The target is cysteine dioxygenase from Thermoactinomycetaceae.

Target sequence: MKYAKHIQNLLNLEGVNLDPRKDASHYYQAMCRLLQASDCTIDRIAPYLTAPVAPLEYGRNQIYCSDLFEVIVLHVPPNVETPIHDHGEACCCVHVIKGSTLNRVYRKGADESLHILSSNHFAAGEFFYSPHGQIHSMYNPTDQPFVTLHVYTPPISGNHIYPHNVLQSHKEGV

Starting nanobody, numbered sequentially along the chain: DVQLVESGGGLVQPGGSLRLSCAASESNFRGFDMAWYRQGPGEQRELVAVIKSNGRTNYADSVKGRFTISRDNAKNMVYLLMSNLRPEDTAVYYCNRLFGNPWGQGTQVTVSS

Predicted structure:
């Protein structure tokens, strides 16, 4: 069975009863269990692991989309960073399938500059959560590609892309 | 929100050239990666060229060597110089921030003998 049909069946059976707006912690824990049970492996998602096609620097391939869920695979080469973005009204559960990623979370200052709020490393087998409204990017500081599975709830619509206007706290300590 | 106004399209013969322009109403324009997309009749919108905030450029294989993307951060402008045009380049051309929304109306390019 193709992984897209497999994850669709699990989401339709178990995922539709989860509401991140009611209880984000429960949603995240249940979604992590669902994604672990889905047994996402490189072999099973190989059709979605296309090399980045120029002019894009990384692969972003949709596996499945419904009214409630959008499932995406990212394939990110060494030293590549995604745009700094939010997900609009959507939240996202991320499962690292291969390699590792640096998840950078930002806050927007009054002058529209961005400040790094956190920078956390996640390796294969780990999960993380992006609540609605969170501004983030994913960066590959390593010399190996990373692969991540993303479940957006609901599908992304109306999200923002932020300029590379980032202030680093190398002197100020704020 | 940002507005995007594309212009410079038209009817041109194969082998001809056009220069597309995009005016962006964005105060932080220089910080964005900008892109040109195109959409042919009955086709999905495809990405054809990117210019990063640091000035680096990248192109779809179908337009490499024929198209040149550039930007003017002082004027909030993005350009696409199209040379050696082919009938398959016929499309509505759109500019945007890379992965951005919303879209402008686009500018029609028609390559016809």

All structures and effects on binding described here come from computation, not experiment.

The first trial makes Y59W in the binder's CDR2, where the tyrosine only grazes target A54 and P55. For binding to the target, Y59W is predicted to be detrimental, and the starting design remains the running best. The variant cannot be placed reliably on the target. The larger indole ring may fit poorly at this edge of the interface.

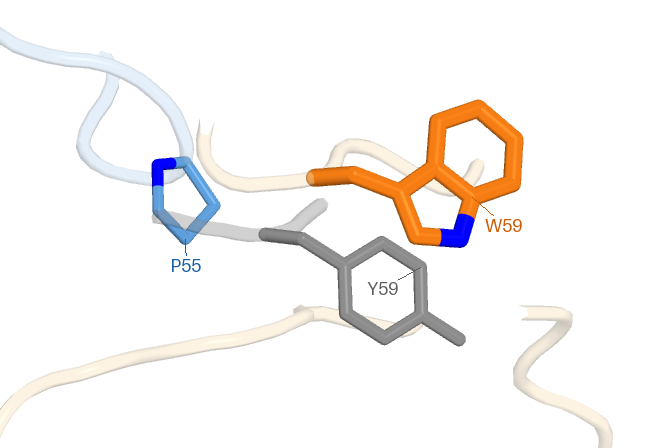
Y59W near target P55, with the old side chain in gray, the new one in orange and target residues in blue. Only one of the repeated predictions is pictured each time, with dashes for its possible hydrogen bonds; the text goes by what most predictions agree on, which may be fewer bonds.

Trial 2 combines G31V+F32W+L98I. In CDR1, G31 makes a backbone-to-backbone hydrogen bond with target H164, and F32 rests against target Y162 and P163. L98, in CDR3, brushes target L56. The combination yields a binder expected to grip far less firmly than the running best, and it is dropped. No dependable arrangement of the complex emerges. Enlarging adjacent CDR1 residues could disturb the backbone pairing, but no single substitution can be blamed.

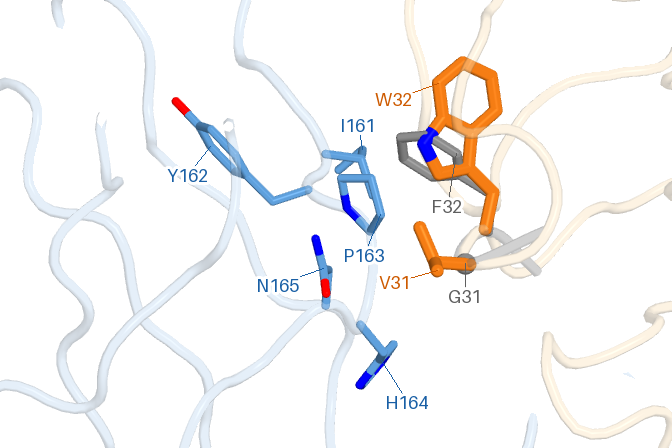
F32W and G31V beside target residues I161 to N165.

Trial 3 tests G31L alone, replacing the glycine whose backbone bonds to target H164. The prediction is a loss for binding, so the glycine stays. Again the binder's placement is uncertain. Glycine permits close approach and unusual backbone angles, either of which may matter here.

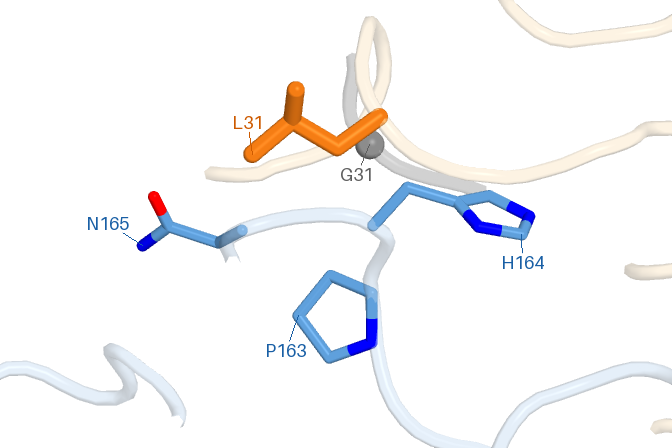
G31L beside target P163, H164 and N165.

Trial 4 makes S53Y in CDR2, where the small serine hardly reaches target H164. In simulations of the complex, this variant is predicted to bind more favorably, and it becomes the running best. The tyrosine now lies against H164. Its broad ring probably fills space that serine leaves open, adding side-chain contact to a residue already held through its backbone.

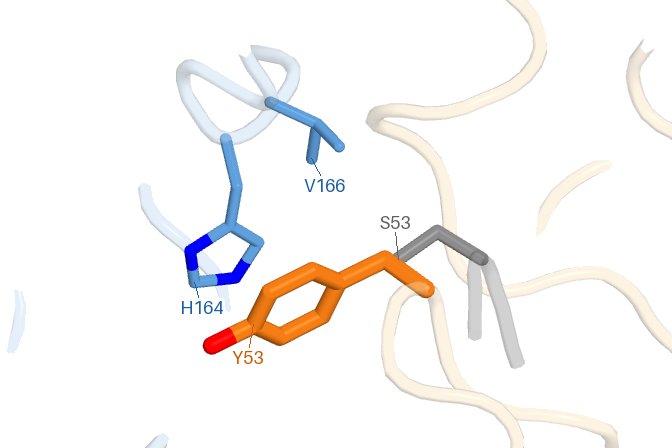
S53Y with target H164 and V166.

Trial 5 makes L98S, replacing the CDR3 leucine that lightly touches target L56. L98S is likely a setback and is not kept. Serine makes no lasting contact with the target. So little contact is lost that the leucine may matter chiefly for shaping its own loop.

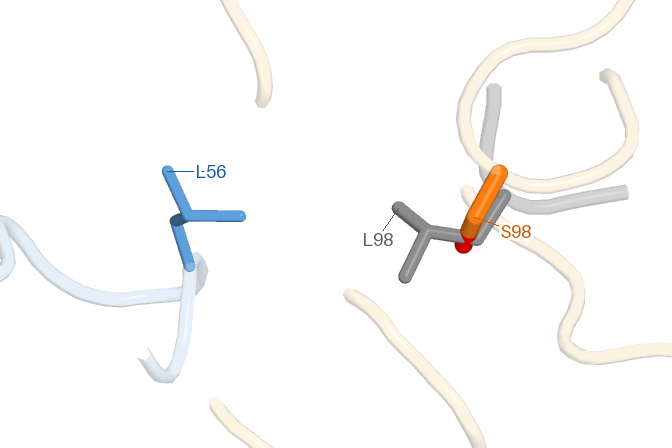
L98S near target L56.

Trial 6 pairs F32Y+K52R. F32 sits against target Y162 and P163, while K52, in CDR2, lies along target E57 and forms a salt bridge with it. For binding, the pair is predicted to be about neutral, and the running best is unchanged. Y32 keeps P163 but loses Y162. R52 preserves the salt bridge and hydrogen-bonds to the backbone of target E81. Nearby, binder R56 settles against E57 and bonds to the backbone of target N79. These gains and losses may cancel.

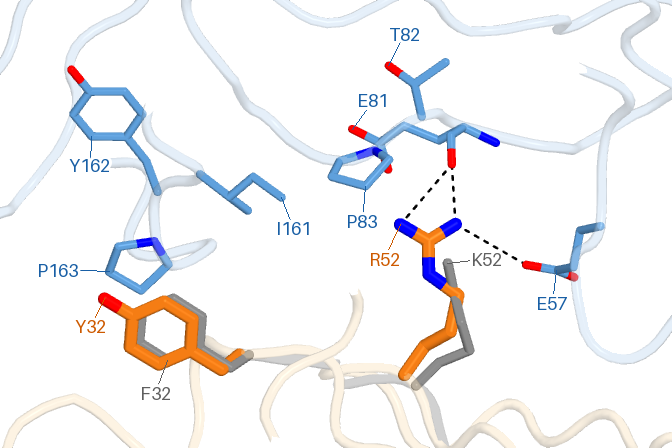
F32Y and K52R with target residues including E57, E81, Y162 and P163.

Trial 7 makes N28W in CDR1, where the asparagine contacts target P163. This yields a binder computed to hold on about as firmly as the running best, so it is not adopted. Tryptophan retains P163 and also reaches target E112. Evidently, extra contact need not bring a predicted benefit.

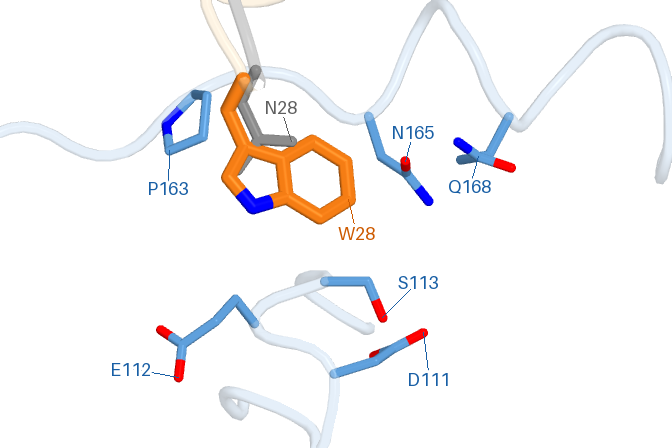
N28W with target residues including E112 and P163.

Trial 8 combines R30S+G31D in CDR1. R30 has no stable target contact at this stage, and G31 supplies the backbone bond to target H164. The model points to a loss for binding, and both are discarded. S30 likewise finds no partner, while D31 keeps the backbone bond and presses against target P163, H164 and N165. A side chain can therefore fit at 31, though perhaps at a cost in backbone strain or in stripping water from the carboxylate. Removing the arginine could also contribute.

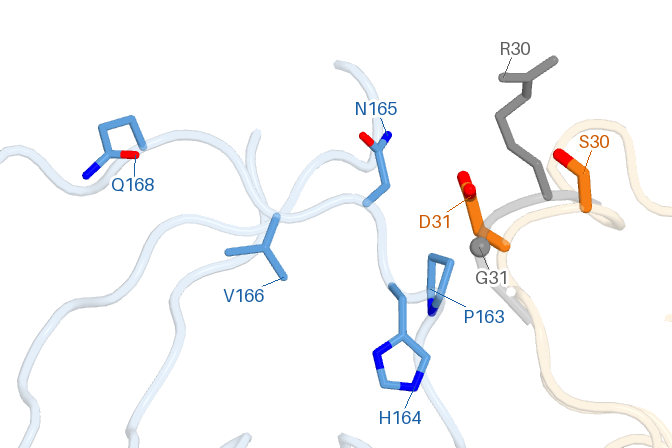
G31D and R30S with target P163 to V166 and Q168.

Trial 9 introduces N28S+Y59L+F99Y. N28 contacts target P163, Y59 skims target A54 and P55, and F99, in CDR3, nestles against target L56 and P83. The simulated variant is expected to bind more favorably than the running best, and all three substitutions are carried forward. S28 loses steady contact, L59 remains peripheral, and Y99 keeps the phenylalanine's partners while extending to target I161. That longer aromatic reach is a plausible source of the gain, although the trial does not isolate it.

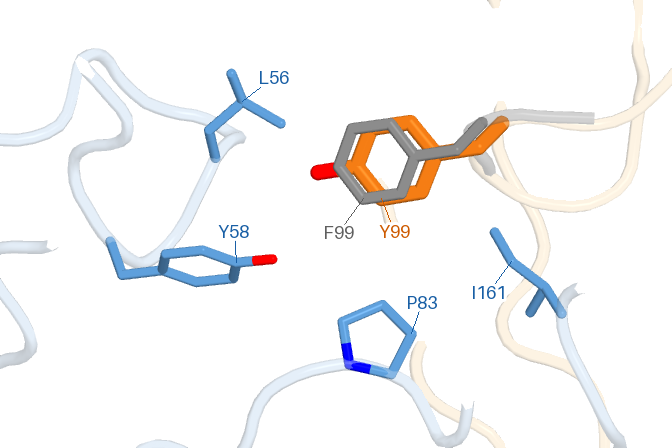
F99Y among target L56, Y58, P83 and I161.

Trial 10 makes Y53Q+Y99I, replacing the tyrosine on target H164 and the tyrosine on target L56, P83 and I161. The pair is likely a major setback and is set aside. The modelled complex has no trustworthy arrangement. Removing aromatic rings from both CDR2 and CDR3 may leave too little surface to seat the binder, but their separate roles are unresolved.

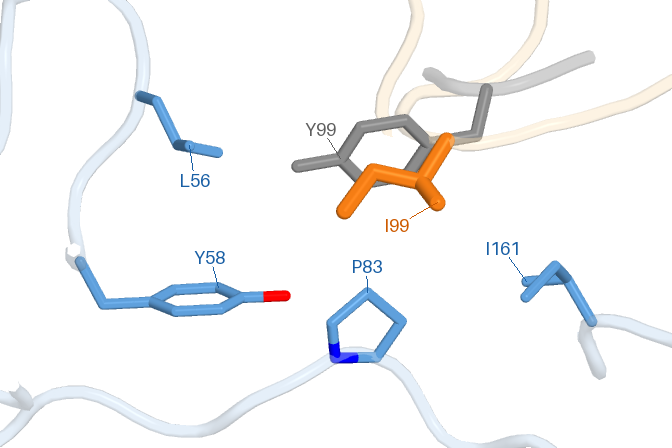
Y99I among target L56, Y58, P83 and I161.

Trial 11 combines G31D+F32L+L59W. G31 bonds to the backbone of target H164, F32 covers target Y162 and P163, and L59 grazes target A54 and P55. For binding, the set is predicted to be strongly detrimental, and none of it is retained. No reliable placement is found. D31 and W59 have each appeared in a poorer design already, so the result cannot be pinned on losing the ring at 32.

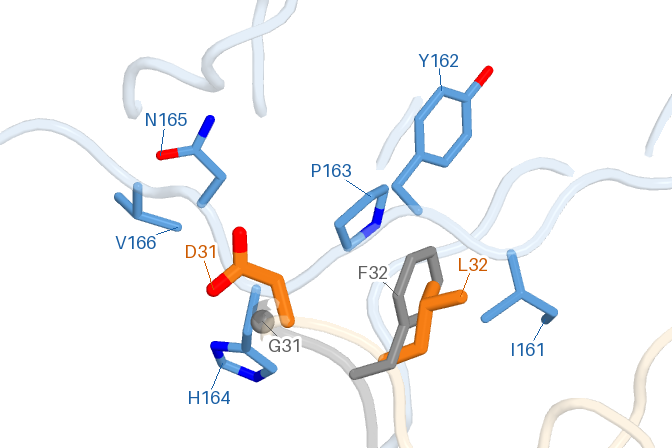
G31D and F32L beside target residues I161 to V166.

Trial 12 makes R30V+Y53Q. In the current running best, R30 leans on target V166 and Y53 on target H164. The resulting binder is expected to grip far less firmly and is dropped. V30 only brushes target P163 and N165, and Q53 scarcely meets H164. Elsewhere, binder N58 loses its hydrogen bond to the backbone of target P55, binder Y99 moves from target L56 and I161 to target Y58, and binder R97 meets I161. Binder D33 also approaches the like-charged target E57. Weaker support around H164 may let the whole binder shift.

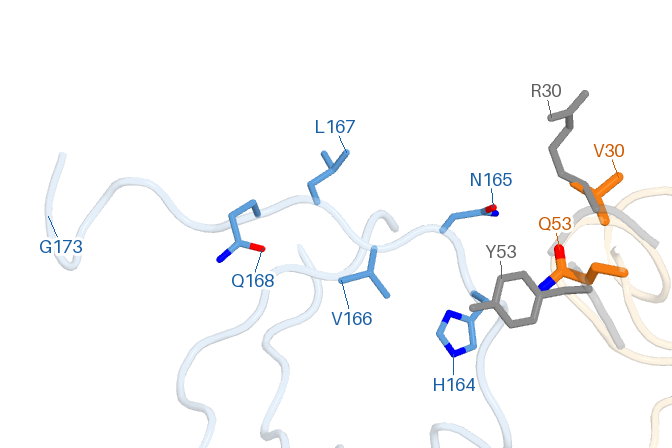
R30V and Y53Q with target residues including H164, N165 and V166.

Trial 13 pairs Y53I+R56F in CDR2. Y53 rests on target H164, and binder R56 forms a salt bridge with target E57. The computed result is a loss for binding, leaving the running best in place. I53 still contacts H164, but F56 has no steady partner and cannot pair with a charge. The wider shifts of trial 12 recur, including binder D33 nearing E57. Both trials remove Y53, suggesting that it helps orient the binder, though the lost salt bridge may also count here.

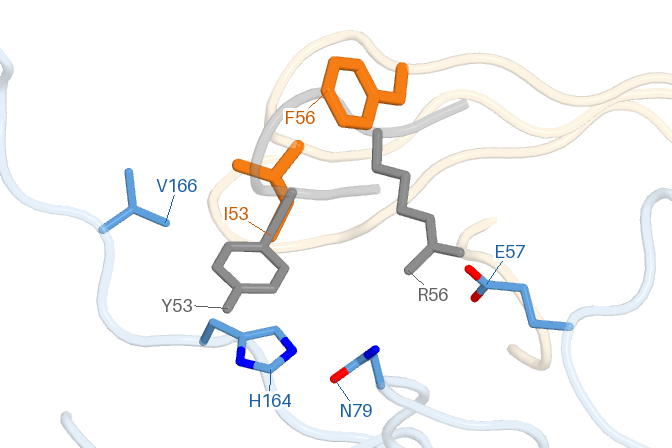
Y53I and R56F with target E57, N79, H164 and V166.

Trial 14 makes N58S+R97V. Binder N58, in CDR2, touches target P55 and hydrogen-bonds to its backbone, whereas R97, in CDR3, has no persistent target contact. In complex with the target, the variant is computed to bind more favorably, and it becomes the running best. S58 stays against P55 without the hydrogen bond, and V97 meets target I161. Binder Y99 trades I161 for target Y58 while keeping target L56, and binder S28 now reaches target P163. A compact nonpolar valine probably suits I161 better than a long charged arginine, but the credit belongs to the pair.

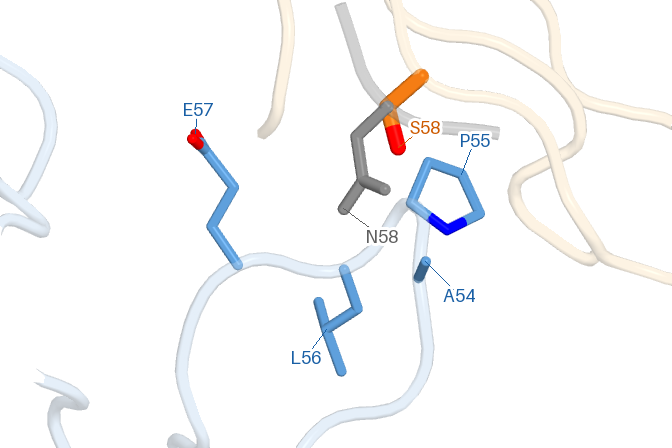
N58S beside target A54, P55, L56 and E57.

Trial 15 makes K52S, replacing the lysine that lies along target E57 and pairs with its charge. K52S is likely a severe setback, and the lysine stays. Serine, short and uncharged, makes no steady target contact. Since arginine preserves the salt bridge in the roughly neutral trial 6, this position appears to need both length and positive charge.

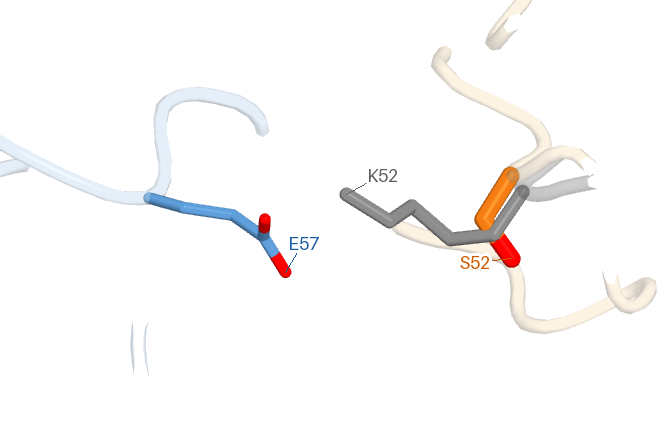
K52S near target E57.

Trial 16 tests L98I alone, at a leucine that now lightly touches target E57 and I161. For binding, L98I is predicted to be detrimental and is not kept. Isoleucine makes similarly faint contact, with target P83 and I161, so the contacts do not explain the result. As both serine and isoleucine fare worse, leucine's particular shape may support CDR3.

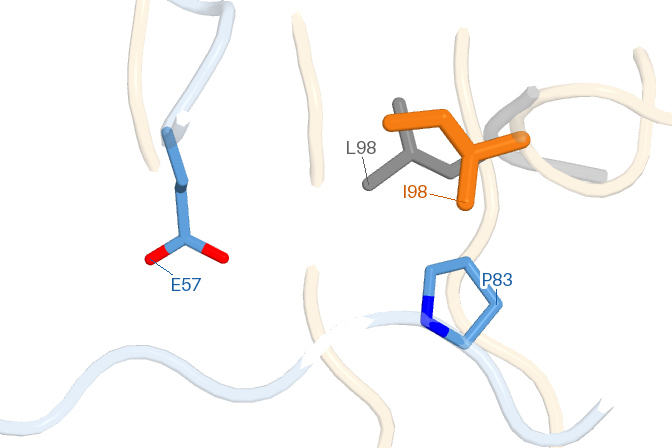
L98I near target E57 and P83.

The best design overall comes from trial 14 and carries N28S+S53Y+N58S+Y59L+R97V+F99Y. It is predicted to bind far better than the starting design, and its interface is modelled with confidence.

Final sequence: DVQLVESGGGLVQPGGSLRLSCAASESSFRGFDMAWYRQGPGEQRELVAVIKYNGRTSLADSVKGRFTISRDNAKNMVYLLMSNLRPEDTAVYYCNVLYGNPWGQGTQVTVSS

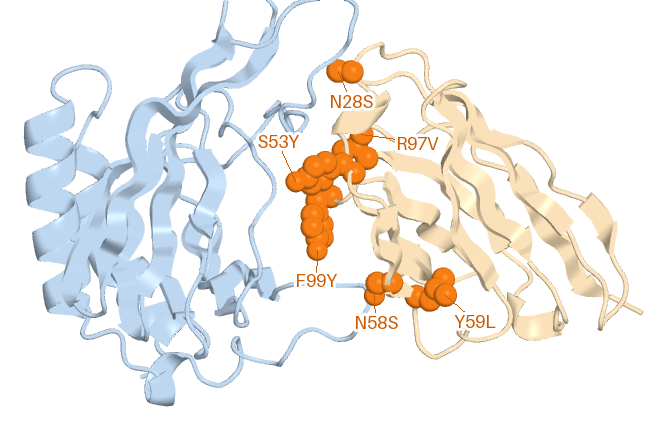
The final complex, with the target in pale blue, the binder in pale orange and side chains that differ from the start as orange spheres.

The predictions favor a binder that bridges the target's loops at A54 to Y58 and H160 to V166, with P83 also engaged. Along the H160 to V166 stretch, they favor binder G31 for the backbone bond to H164, a tyrosine at 53 against the same histidine, and an aromatic ring at 32 over P163 and, with phenylalanine, Y162. In the final model, binder V97 covers target I161, R30 rests on V166, S28 touches P163 and D1 hydrogen-bonds to H160.

On the other stretch, the clearest preference is for a long, positively charged side chain at binder position 52, facing target E57. Binder L47, V50 and S58 surround target P55, with L47 also reaching L56. A tyrosine at binder position 99 lies against target L56, Y58 and P83 and hydrogen-bonds to the backbone of E57.

The predictions argue against adding a side chain at binder position 31, placing tryptophan at 59, replacing L98 with serine or isoleucine, or putting a short neutral residue at 52. Giving up the tyrosines at 53 and 99 also looks unfavorable, though those substitutions appear only in combinations. Added bulk at 28 brings more contact without a computed gain.